Antibody variants against valine–tRNA ligase

Target, valine–tRNA ligase from Enterobacteriaceae (possibly a single domain): MTKIIDGAELLIPMAGLINKDDELARLAKEVAKIEGEISRIENKLSNEGFVARAPEAVIAKEREKLDGYAEAKAKLIEQQAVIAAL

Starting antibody Fv, numbered sequentially along each chain: VH: DVQLQESGPGLVKPSQSLSLTCTVTGYSITNAGQWNWIRQFPGNELEWMGYINYGGGTVYNPSLKSRISITRDTSKNQFFLQLNPVTTEDTATYYCARFSAYSLTLDYWGQGTLVTVSA VL: DIKMTQSPSLMSASPGEKVTMTCSASSSILSVYWYQQKPRSSPKPWIYLTSRLVSGVPARFSGSGSGTSYSLTISSMEAEDAATYYCQQRDDNSSTFGAGTKLEIK

The two are predicted to dock like this:
């Protein structure tokens, strides 16, 4: 009786680990994709030829994209921490 | 709030290695940015030494290329300077600083640490 | 390696005077970056991309130039502007600074 109840309790953690692993893998893929986008923008904005010649509005638009991706990455990292702690 | 702080020995003998640590708080060095070392000589001249970026790539001042190494420990949110060998001409205040594509400047600097190279 | 030469190395100005300091590059560069440093402090970004003021920099500051010749101008000197100003190029991997112009208040 107690072992059957313990077996049911153990199944709950195993089901959580299966969902946890799938969700962590999905989040890791999303983070990697966002890191690629951030890298593209950083390389562009670190290019002196681009930033020295671009209108201020164009630079501002790239900064807005960078802000958006940085915020999205931070949220995904936060979600990863929550899922990892389950 | 991003903060950088240099640490390490203040006195190094000629022909030995200079090793410094920059500890970053309030921002992960893997998120974005170029993480720079810059030094200021006793006559106040500034020299950019190199950086390690958010992905671990390095760029060095060609004048230092044979002597410099910049590395990091992402688990401690730290990056490091090694300059080997040193001479008395390497006596300077050493700063770590972030270049941000967001600001397009070296926007956060440490307070600096004086390193004296003397026998 | 692109050498940056700042002139003058030392200057002084009375409150209200116009101040101009120069930064020359050994070969043509696309833009220049200026930093302000006060005693016992690390440098602060001041002007980027030749003419764009960093947030919080007073409007009396301006930057200009192209090619090999660049300048920083203060339209009307204030006591708080006394500092050393450094120019920097970032066109190549050497990323060099000028030797600085020390500006004192009279």
């Amino acid at each position: 009786m107690t072992k059957i109840i313990d077996g049911a309790e153990l199944l709950i953690p195993m089901a959580g680990l299966i969902n946890k692993d799938d969700e962590l893998a999905r989040l890791a893929k999303e983070v990697a994709k966002i890191e690629g986008e951030i890298s593209r923008i950083e390389n562009k904005l670190s290019n002196e030829g681009f930033v020295a010649r671009a209108p201020e509005a164009v630079i501002a638009k790239e900064r807005e994209k960078l802000d958006g991706y940085a915020e999205a990455k931070a949220k995904l990292i936060e979600q990863q921490a929550v899922i990892a702690a389950l | 709030d991003v903060q950088l702080q240099e640490s390490g020995p203040g006195l190094v003998k000629p022909s030995q290695s200079l090793s410094l640590t920059c500890t970053v708080t309030g921002y992960s060095i893997t998120n974005a940015g170029q993480w720079n070392w810059i030094r200021q000589f006793p006559g106040n001249e500034l020299e950019w030494m190199g950086y390690i970026n958010y992905g671990g790539g390095t760029v060095y001042n060609p004048s230092l290329k044979s002597r410099i190494s910049i590395t990091r420990d992402t688990s401690k949110n730290q990056f490091f300077l090694q300059l080997n060998p040193v001479t008395t001409e390497d006596t300077a205040t050493y700063y770590c600083a972030r270049f941000s594509a967001y600001s397009l400047t070296l926007d956060y600097w440490g307070q600096g640490t004086l390193v004296t190279v003397s026998a | 390696d692109i050498k940056m030469t700042q002139s003058p190395s030392l200057m002084s100005a009375s409150p209200g005077e116009k101040v101009t300091m120069t930064c020359s590059a050994s070969s043509s560069i696309l833009s220049v970056y200026w930093y302000q440093q006060k005693p016992r402090s690390s440098p602060k970004p001041w002007i980027y991309l030749t003419s764009r003021l960093v947030s919080g920099v007073p409007a009396r500051f301006s930057g200009s130039g192209s090619g090999t010749s660049y300048s920083l101008t203060i339209s009307s000197m204030e006591a708080e502007d006394a500092a050393t100003y450094y120019c920097q190029q970032r066109d190549d991997n050497s990323s060099t600074f000028g030797a600085g112009t020390k500006l004192e208040i009279k």

All structures and effects here come from computed predictions, and none is measured.

1. What does light-chain L30G do to the starting design, the first parent sequence? Leu30, in CDR-L1, rests against target Glu48. The design ranks lower. It has no reliable modelled pose, so lost packing or a looser loop is only a possible explanation, and one that may depend on the rest of this sequence.

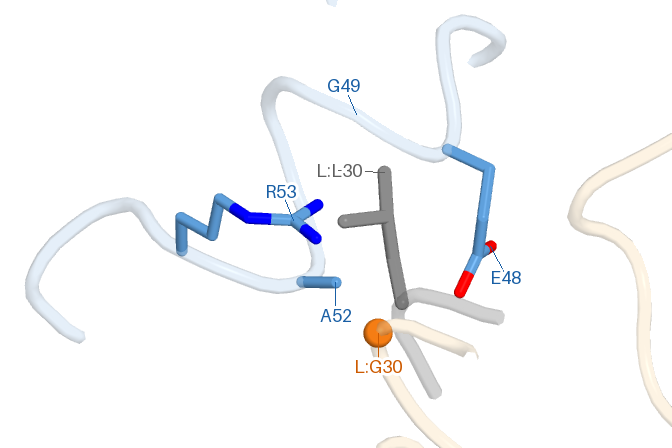
Light-chain L30G near target Glu48, Ala52 and Arg53, with the old side chain gray, the new one orange and target residues blue. The close-ups each come from a single predicted structure, whose polar contacts are dashed; a bond that most other predictions lack is treated as absent in the text.

2. How does light-chain Y48W fare? Tyr48 is a framework residue that only grazes target Arg63. Predicted affinity falls. The complex cannot be modelled with confidence, but the larger ring may crowd the neighboring loops.

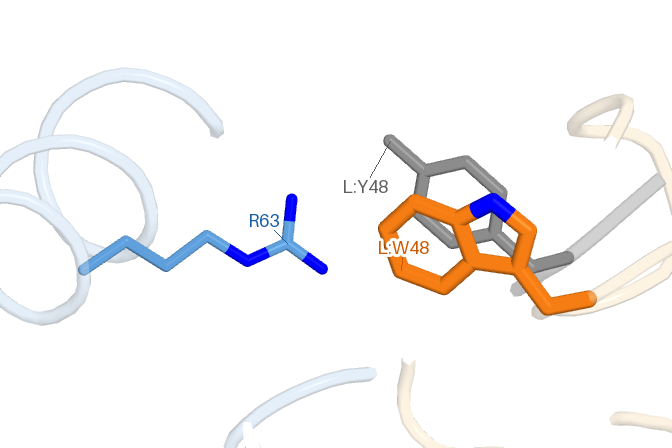
Light-chain Y48W beside target Arg63.

3. What follows from heavy-chain Y102N? Tyr102, in CDR-H3, hydrogen-bonds to target Arg63 through its backbone and lies against Asp67. The change is predicted to be damaging. No dependable pose emerges. Asparagine could still form the backbone bond, so the loss of hydrophobic bulk is the likelier cause.

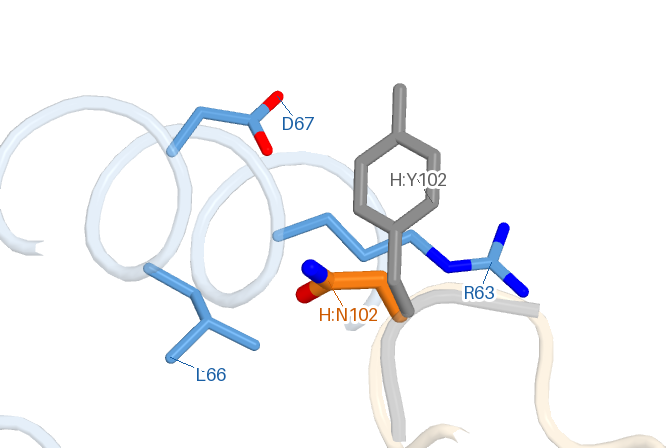
Heavy-chain Y102N, laid onto the earlier design's pose, with target Arg63, Leu66 and Asp67.

4. What happens when heavy-chain Y54W/F99Y is combined with light-chain Y33F? Tyr54, in CDR-H2, hydrogen-bonds to target Ser39 and touches Glu42. Phe99, in CDR-H3, just reaches target Ser46, and Tyr33, in CDR-L1, both contacts and hydrogen-bonds to target Glu48. This design ranks lower, and its pose is uncertain. Phenylalanine lacks the hydroxyl for bonding to Glu48, but no single change can be blamed.

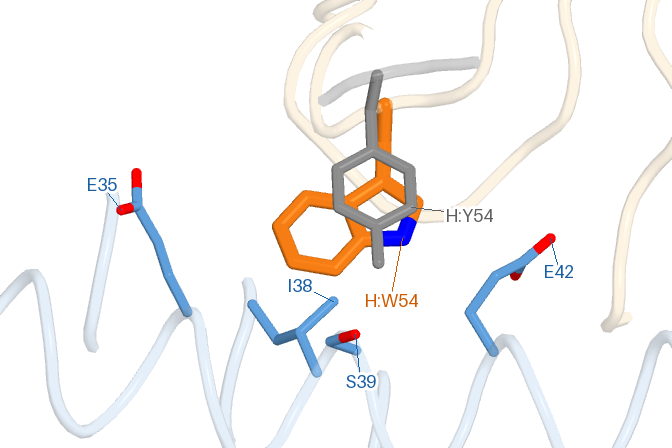
Heavy-chain Y54W with target Glu35, Ile38, Ser39 and Glu42.

5. What is the effect of light-chain L49N? Leu49, in CDR-L2, covers target Val51 and Ala52. Predicted affinity drops. With no trustworthy pose, the reason is a guess from chemistry: a polar amide is a poor partner for these nonpolar side chains.

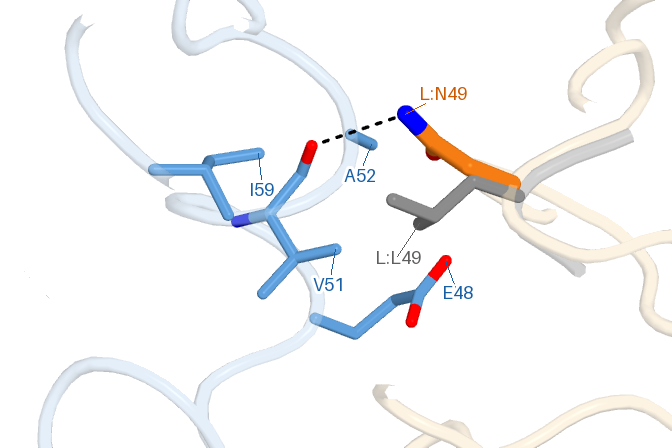
Light-chain L49N near target Val51, Ala52 and Ile59.

6. How does heavy-chain L104W compare? Leu104, in CDR-H3, nestles among target Leu45, Val51 and Arg63. The change is predicted to be damaging, and the antibody cannot be placed reliably. Tryptophan may be too large for a space that leucine already fills.

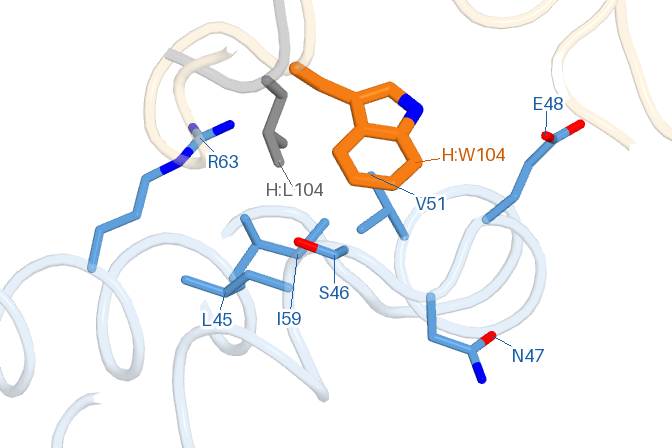
Heavy-chain L104W among target Leu45, Val51, Ile59 and Arg63.

7. What comes of heavy-chain T30D with light-chain S31R/D91T? Thr30, in CDR-H1, brushes target Lys73. Ser31, in CDR-L1, hydrogen-bonds to target Glu48, while Asp91, in CDR-L3, sits near that same negative charge. The design ranks lower, so the starting design remains the parent sequence. All three changes look electrostatically sensible, but without a credible pose their effects cannot be separated.

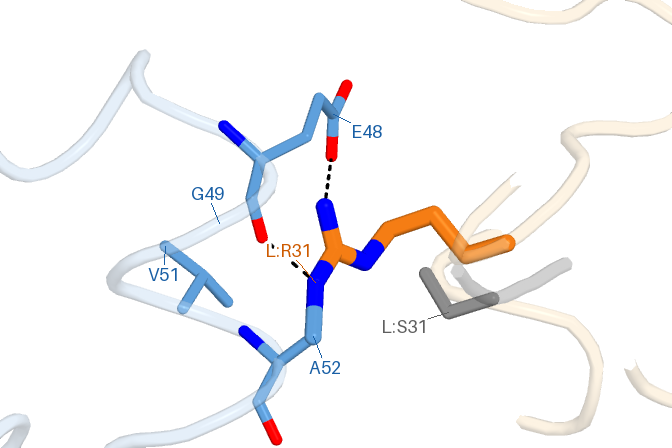
Light-chain S31R near target Glu48, Val51 and Ala52.

8. What does heavy-chain F99W do? Phe99 makes only glancing contact with target Ser46. Predicted affinity rises sharply, and this design becomes the parent sequence. Trp99 lies against both Leu45 and Ser46 on the target helix, probably filling space that the smaller ring leaves empty. Nearby, heavy-chain Leu104 loses target Leu45. Heavy-chain Thr30 replaces Asn31 in bonding to target Lys73, and light-chain Arg90 reaches target Glu48.

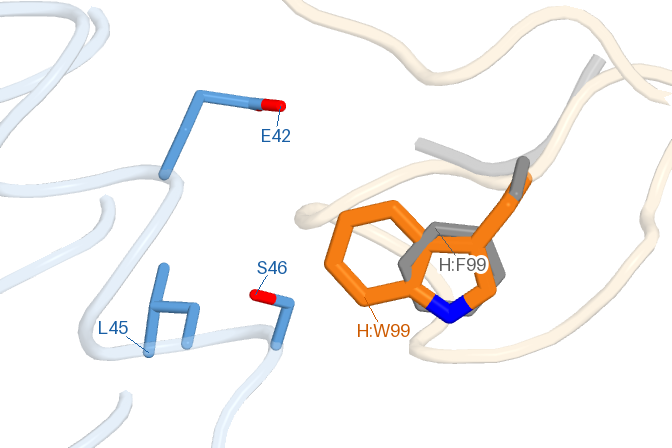
Heavy-chain F99W with target Glu42, Leu45 and Ser46.

9. How does heavy-chain Q34F fare? Gln34, in CDR-H1, also skims target Ser46. The change is predicted to be tolerated, ranking about level with the parent sequence, which is kept. Phe34 sits more fully against Ser46, but gains and losses in the surrounding loops appear to cancel.

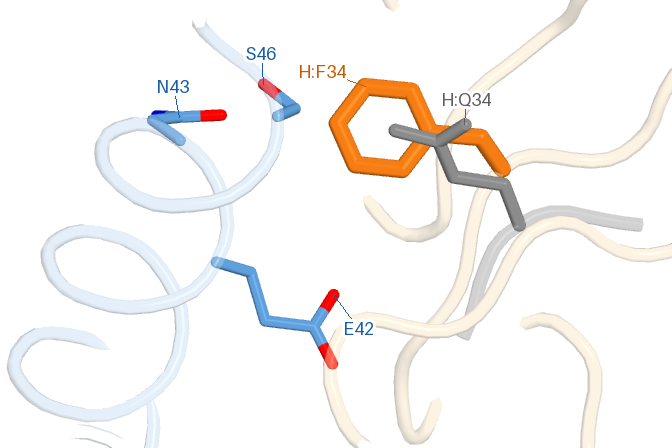
Heavy-chain Q34F near target Glu42, Asn43 and Ser46.

10. What happens with light-chain S31D? Ser31 forms a hydrogen bond with target Glu48. The design ranks far lower and yields no reliable pose. Aspartate replaces a small hydrogen-bond donor with a negative charge, which Glu48 probably repels.

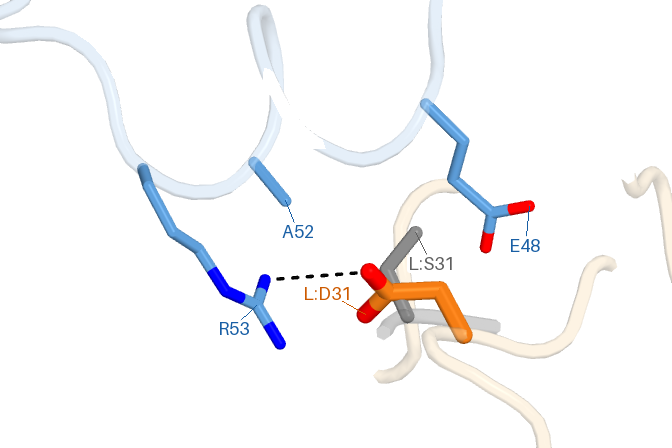
Light-chain S31D near target Glu48, Ala52 and Arg53.

11. And what of light-chain S31K, which puts a positive charge in place of that serine beside target Glu48? Predicted affinity falls. Lys31 forms no salt bridge and instead leans on target Ala52, while light-chain Arg90 loses Glu48 and heavy-chain Leu104 loses target Val51. The position seems to need serine's short reach more than a complementary charge.

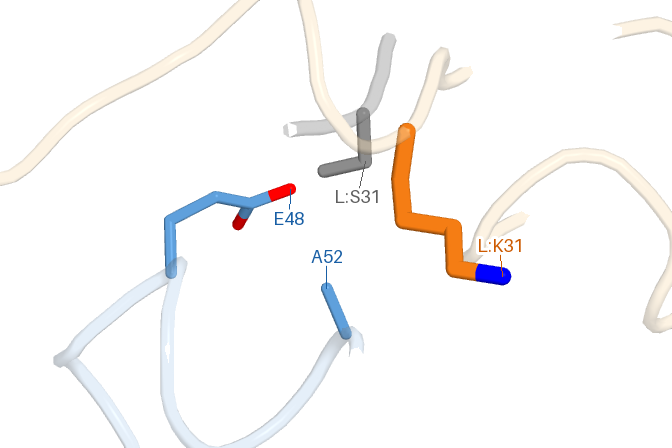
Light-chain S31K with target Glu48 and Ala52.

12. What is the effect of heavy-chain Y102I? In the parent sequence, Tyr102 lies across target Arg63, Leu66 and Asp67, bonding to Asp67 and, through its backbone, to Arg63. Predicted affinity is essentially unchanged, and tyrosine stays. Ile102 gives up Asp67 but keeps the backbone bond and the packing with Arg63 and Leu66. Set beside the asparagine design, this suggests that hydrophobic bulk matters more than the hydroxyl.

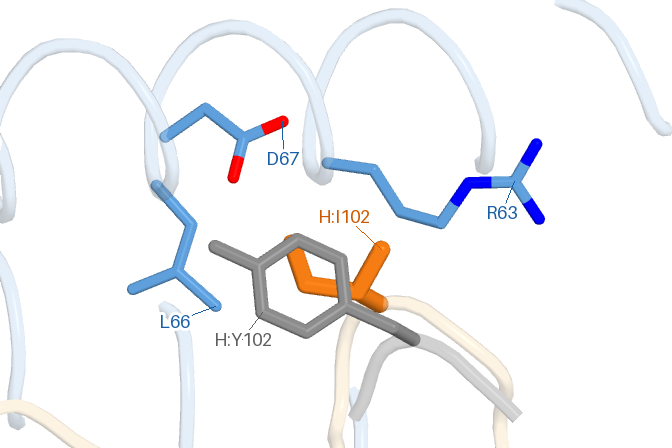
Heavy-chain Y102I with target Arg63, Leu66 and Asp67.

13. What follows from heavy-chain Y54N/A101I together with light-chain R52H? Tyr54 contacts target Ile38, Ser39 and Glu42 and hydrogen-bonds to Ser39. Ala101, in CDR-H3, touches target Leu45 and bonds to Arg63 through its backbone. Arg52, in CDR-L2, forms a salt bridge with target Glu56. The combination is predicted to be severely damaging. Ile101 adds contact with Leu66, but Asn54 keeps only a bond to Ser39, His52 has no lasting contact, and heavy-chain Trp99 loses Leu45. Any of these losses could contribute.

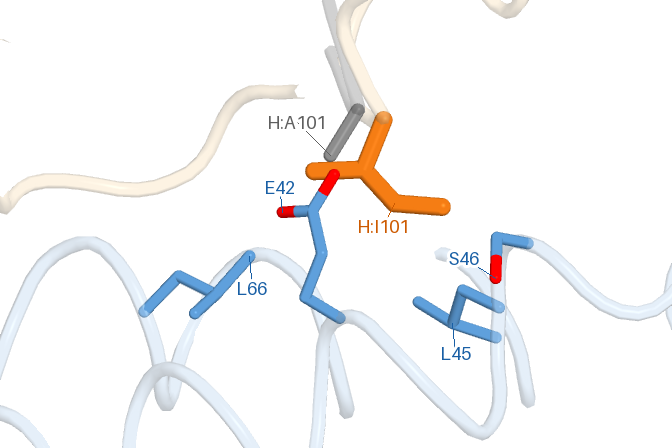
Heavy-chain A101I with target Glu42, Leu45, Ser46 and Leu66.

14. How does heavy-chain Y54R compare? It replaces the same tyrosine lying over target Ile38, Ser39 and Glu42. The design ranks higher and is the new parent sequence. Arg54 still touches Ile38 and Glu42 and bonds to Ser39, and it extends to target Glu35, forming a salt bridge and a bond to that residue's backbone. These additions presumably outweigh having the positive charge of target Lys73 nearby.

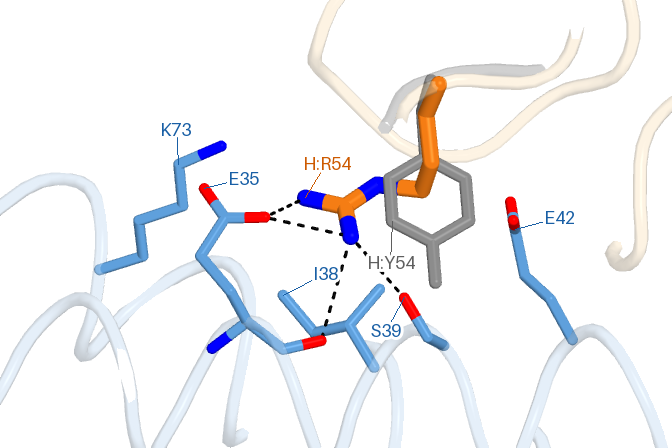
Heavy-chain Y54R with target Glu35, Ile38, Ser39, Glu42 and Lys73.

15. What comes of heavy-chain R54H/G55L with light-chain L30G? Arg54 holds the salt bridge to target Glu35, its neighbor Gly55 has no stable contact, and Leu30 rests on target Glu48 and Arg53. The set is predicted to be advantageous and is carried forward. His54 loses the salt bridge and the charge clash with target Lys73, but bonds to target Glu42 and the Glu35 backbone while touching Ile38 and Ser39. Leu55 adds packing against target Glu35 and Ser39. Gly30 makes little contact, though light-chain Ser31 gains a backbone bond to Glu48. Credit cannot be divided: L30G alone lowers the starting design's rank, so here it either suits the new context or is offset by the other changes.

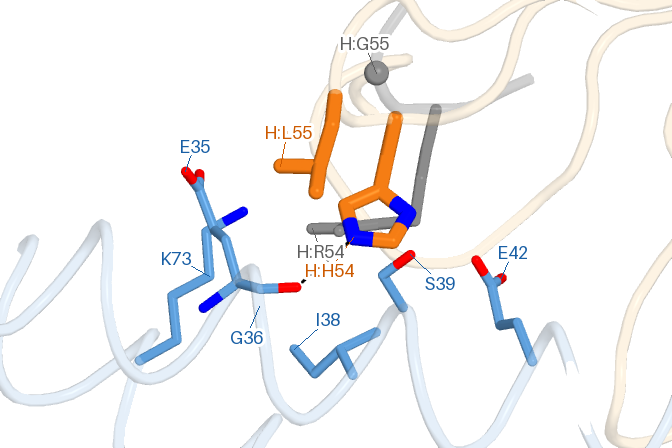
Heavy-chain R54H/G55L with target Glu35, Ile38, Ser39 and Glu42.

16. What does heavy-chain T30I do? Thr30 bonds to target Lys73 through its backbone. Predicted affinity falls. Ile30 keeps that bond, and the contacts do not explain the decline.

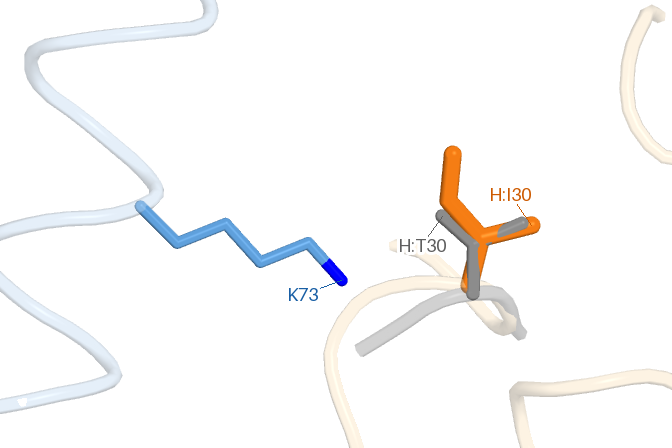
Heavy-chain T30I beside target Lys73.

17. How does light-chain S31R fare on its own? Ser31 now bonds to target Glu48 through both side chain and backbone. The design ranks lower. Arg31 bonds instead to the backbone of target Val51, Ala52 and Ala54, and the antibody shifts. New contacts form, but heavy-chain Thr30, Gly33 and His54 lose their bonds to target Lys73, Glu42 and Glu35, respectively. Like lysine, arginine appears too long for this spot.

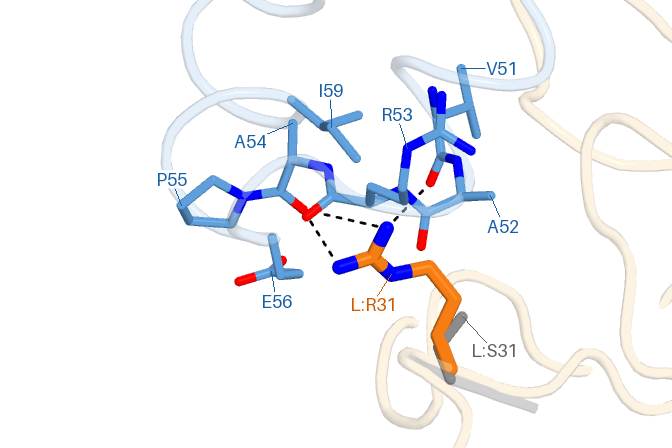
Light-chain S31R, with the old binder laid onto the new pose, near target Val51, Ala52 and Ala54.

18. What happens with heavy-chain G33K? Gly33, in CDR-H1, makes a backbone hydrogen bond to target Glu42. Predicted affinity falls steeply. Lys33 retains the bond but gains no salt bridge. In CDR-H3, Ala101 loses its bond to target Arg63, and Tyr102 loses its contact with target Leu66 and a bond to Asp67. The added side chain may be pushing that loop out of position.

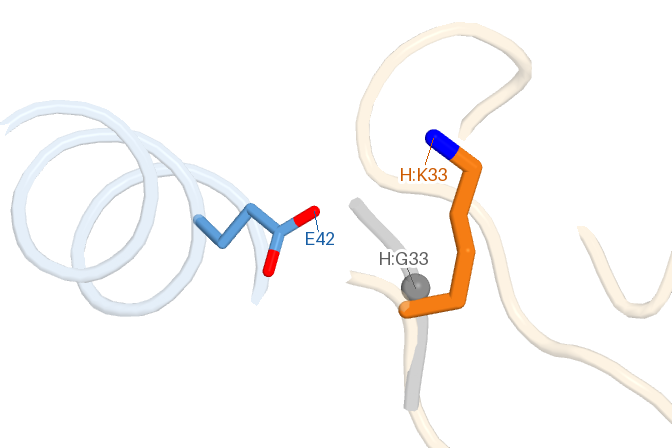
Heavy-chain G33K beside target Glu42.

The best design is design 15, which carries heavy-chain Y54H/G55L/F99W and light-chain L30G. It ranks far higher than the start, and its predicted interface is moderately confident.

Final sequence: VH: DVQLQESGPGLVKPSQSLSLTCTVTGYSITNAGQWNWIRQFPGNELEWMGYINHLGGTVYNPSLKSRISITRDTSKNQFFLQLNPVTTEDTATYYCARWSAYSLTLDYWGQGTLVTVSA VL: DIKMTQSPSLMSASPGEKVTMTCSASSSIGSVYWYQQKPRSSPKPWIYLTSRLVSGVPARFSGSGSGTSYSLTISSMEAEDAATYYCQQRDDNSSTFGAGTKLEIK

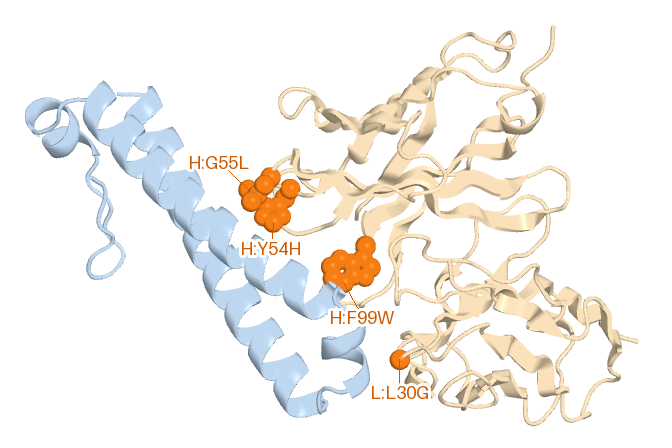
The final complex, with the target pale blue, the binder pale orange and side chains that differ from the start as orange spheres.

The predictions favor hydrophobic residues matched to the space available at the center of this site. In the heavy chain, that means tryptophan at 99 against target Leu45 and Ser46, leucine at 104 by target Val51, and tyrosine or isoleucine at 102 over target Arg63 and Leu66. Light-chain Leu49 also covers Val51.

Around this center, they favor well-placed polar groups. Heavy-chain 54 suits a residue that both packs and hydrogen-bonds along target Glu35 to Glu42: arginine, or histidine as tested with Leu55 beside it. Heavy-chain Gly33 and Thr30 are best retained for their respective places by target Glu42 and Lys73. In the light chain, Ser31 and Tyr33 bond to target Glu48 and Arg52 pairs with target Glu56, though only the serine is tested alone.

The predictions argue against asparagine at heavy-chain 102 or light-chain 49, and against tryptophan at heavy-chain 104 or light-chain 48. They also disfavor charged side chains at light-chain 31 and lysine at heavy-chain 33, even with a target glutamate close by.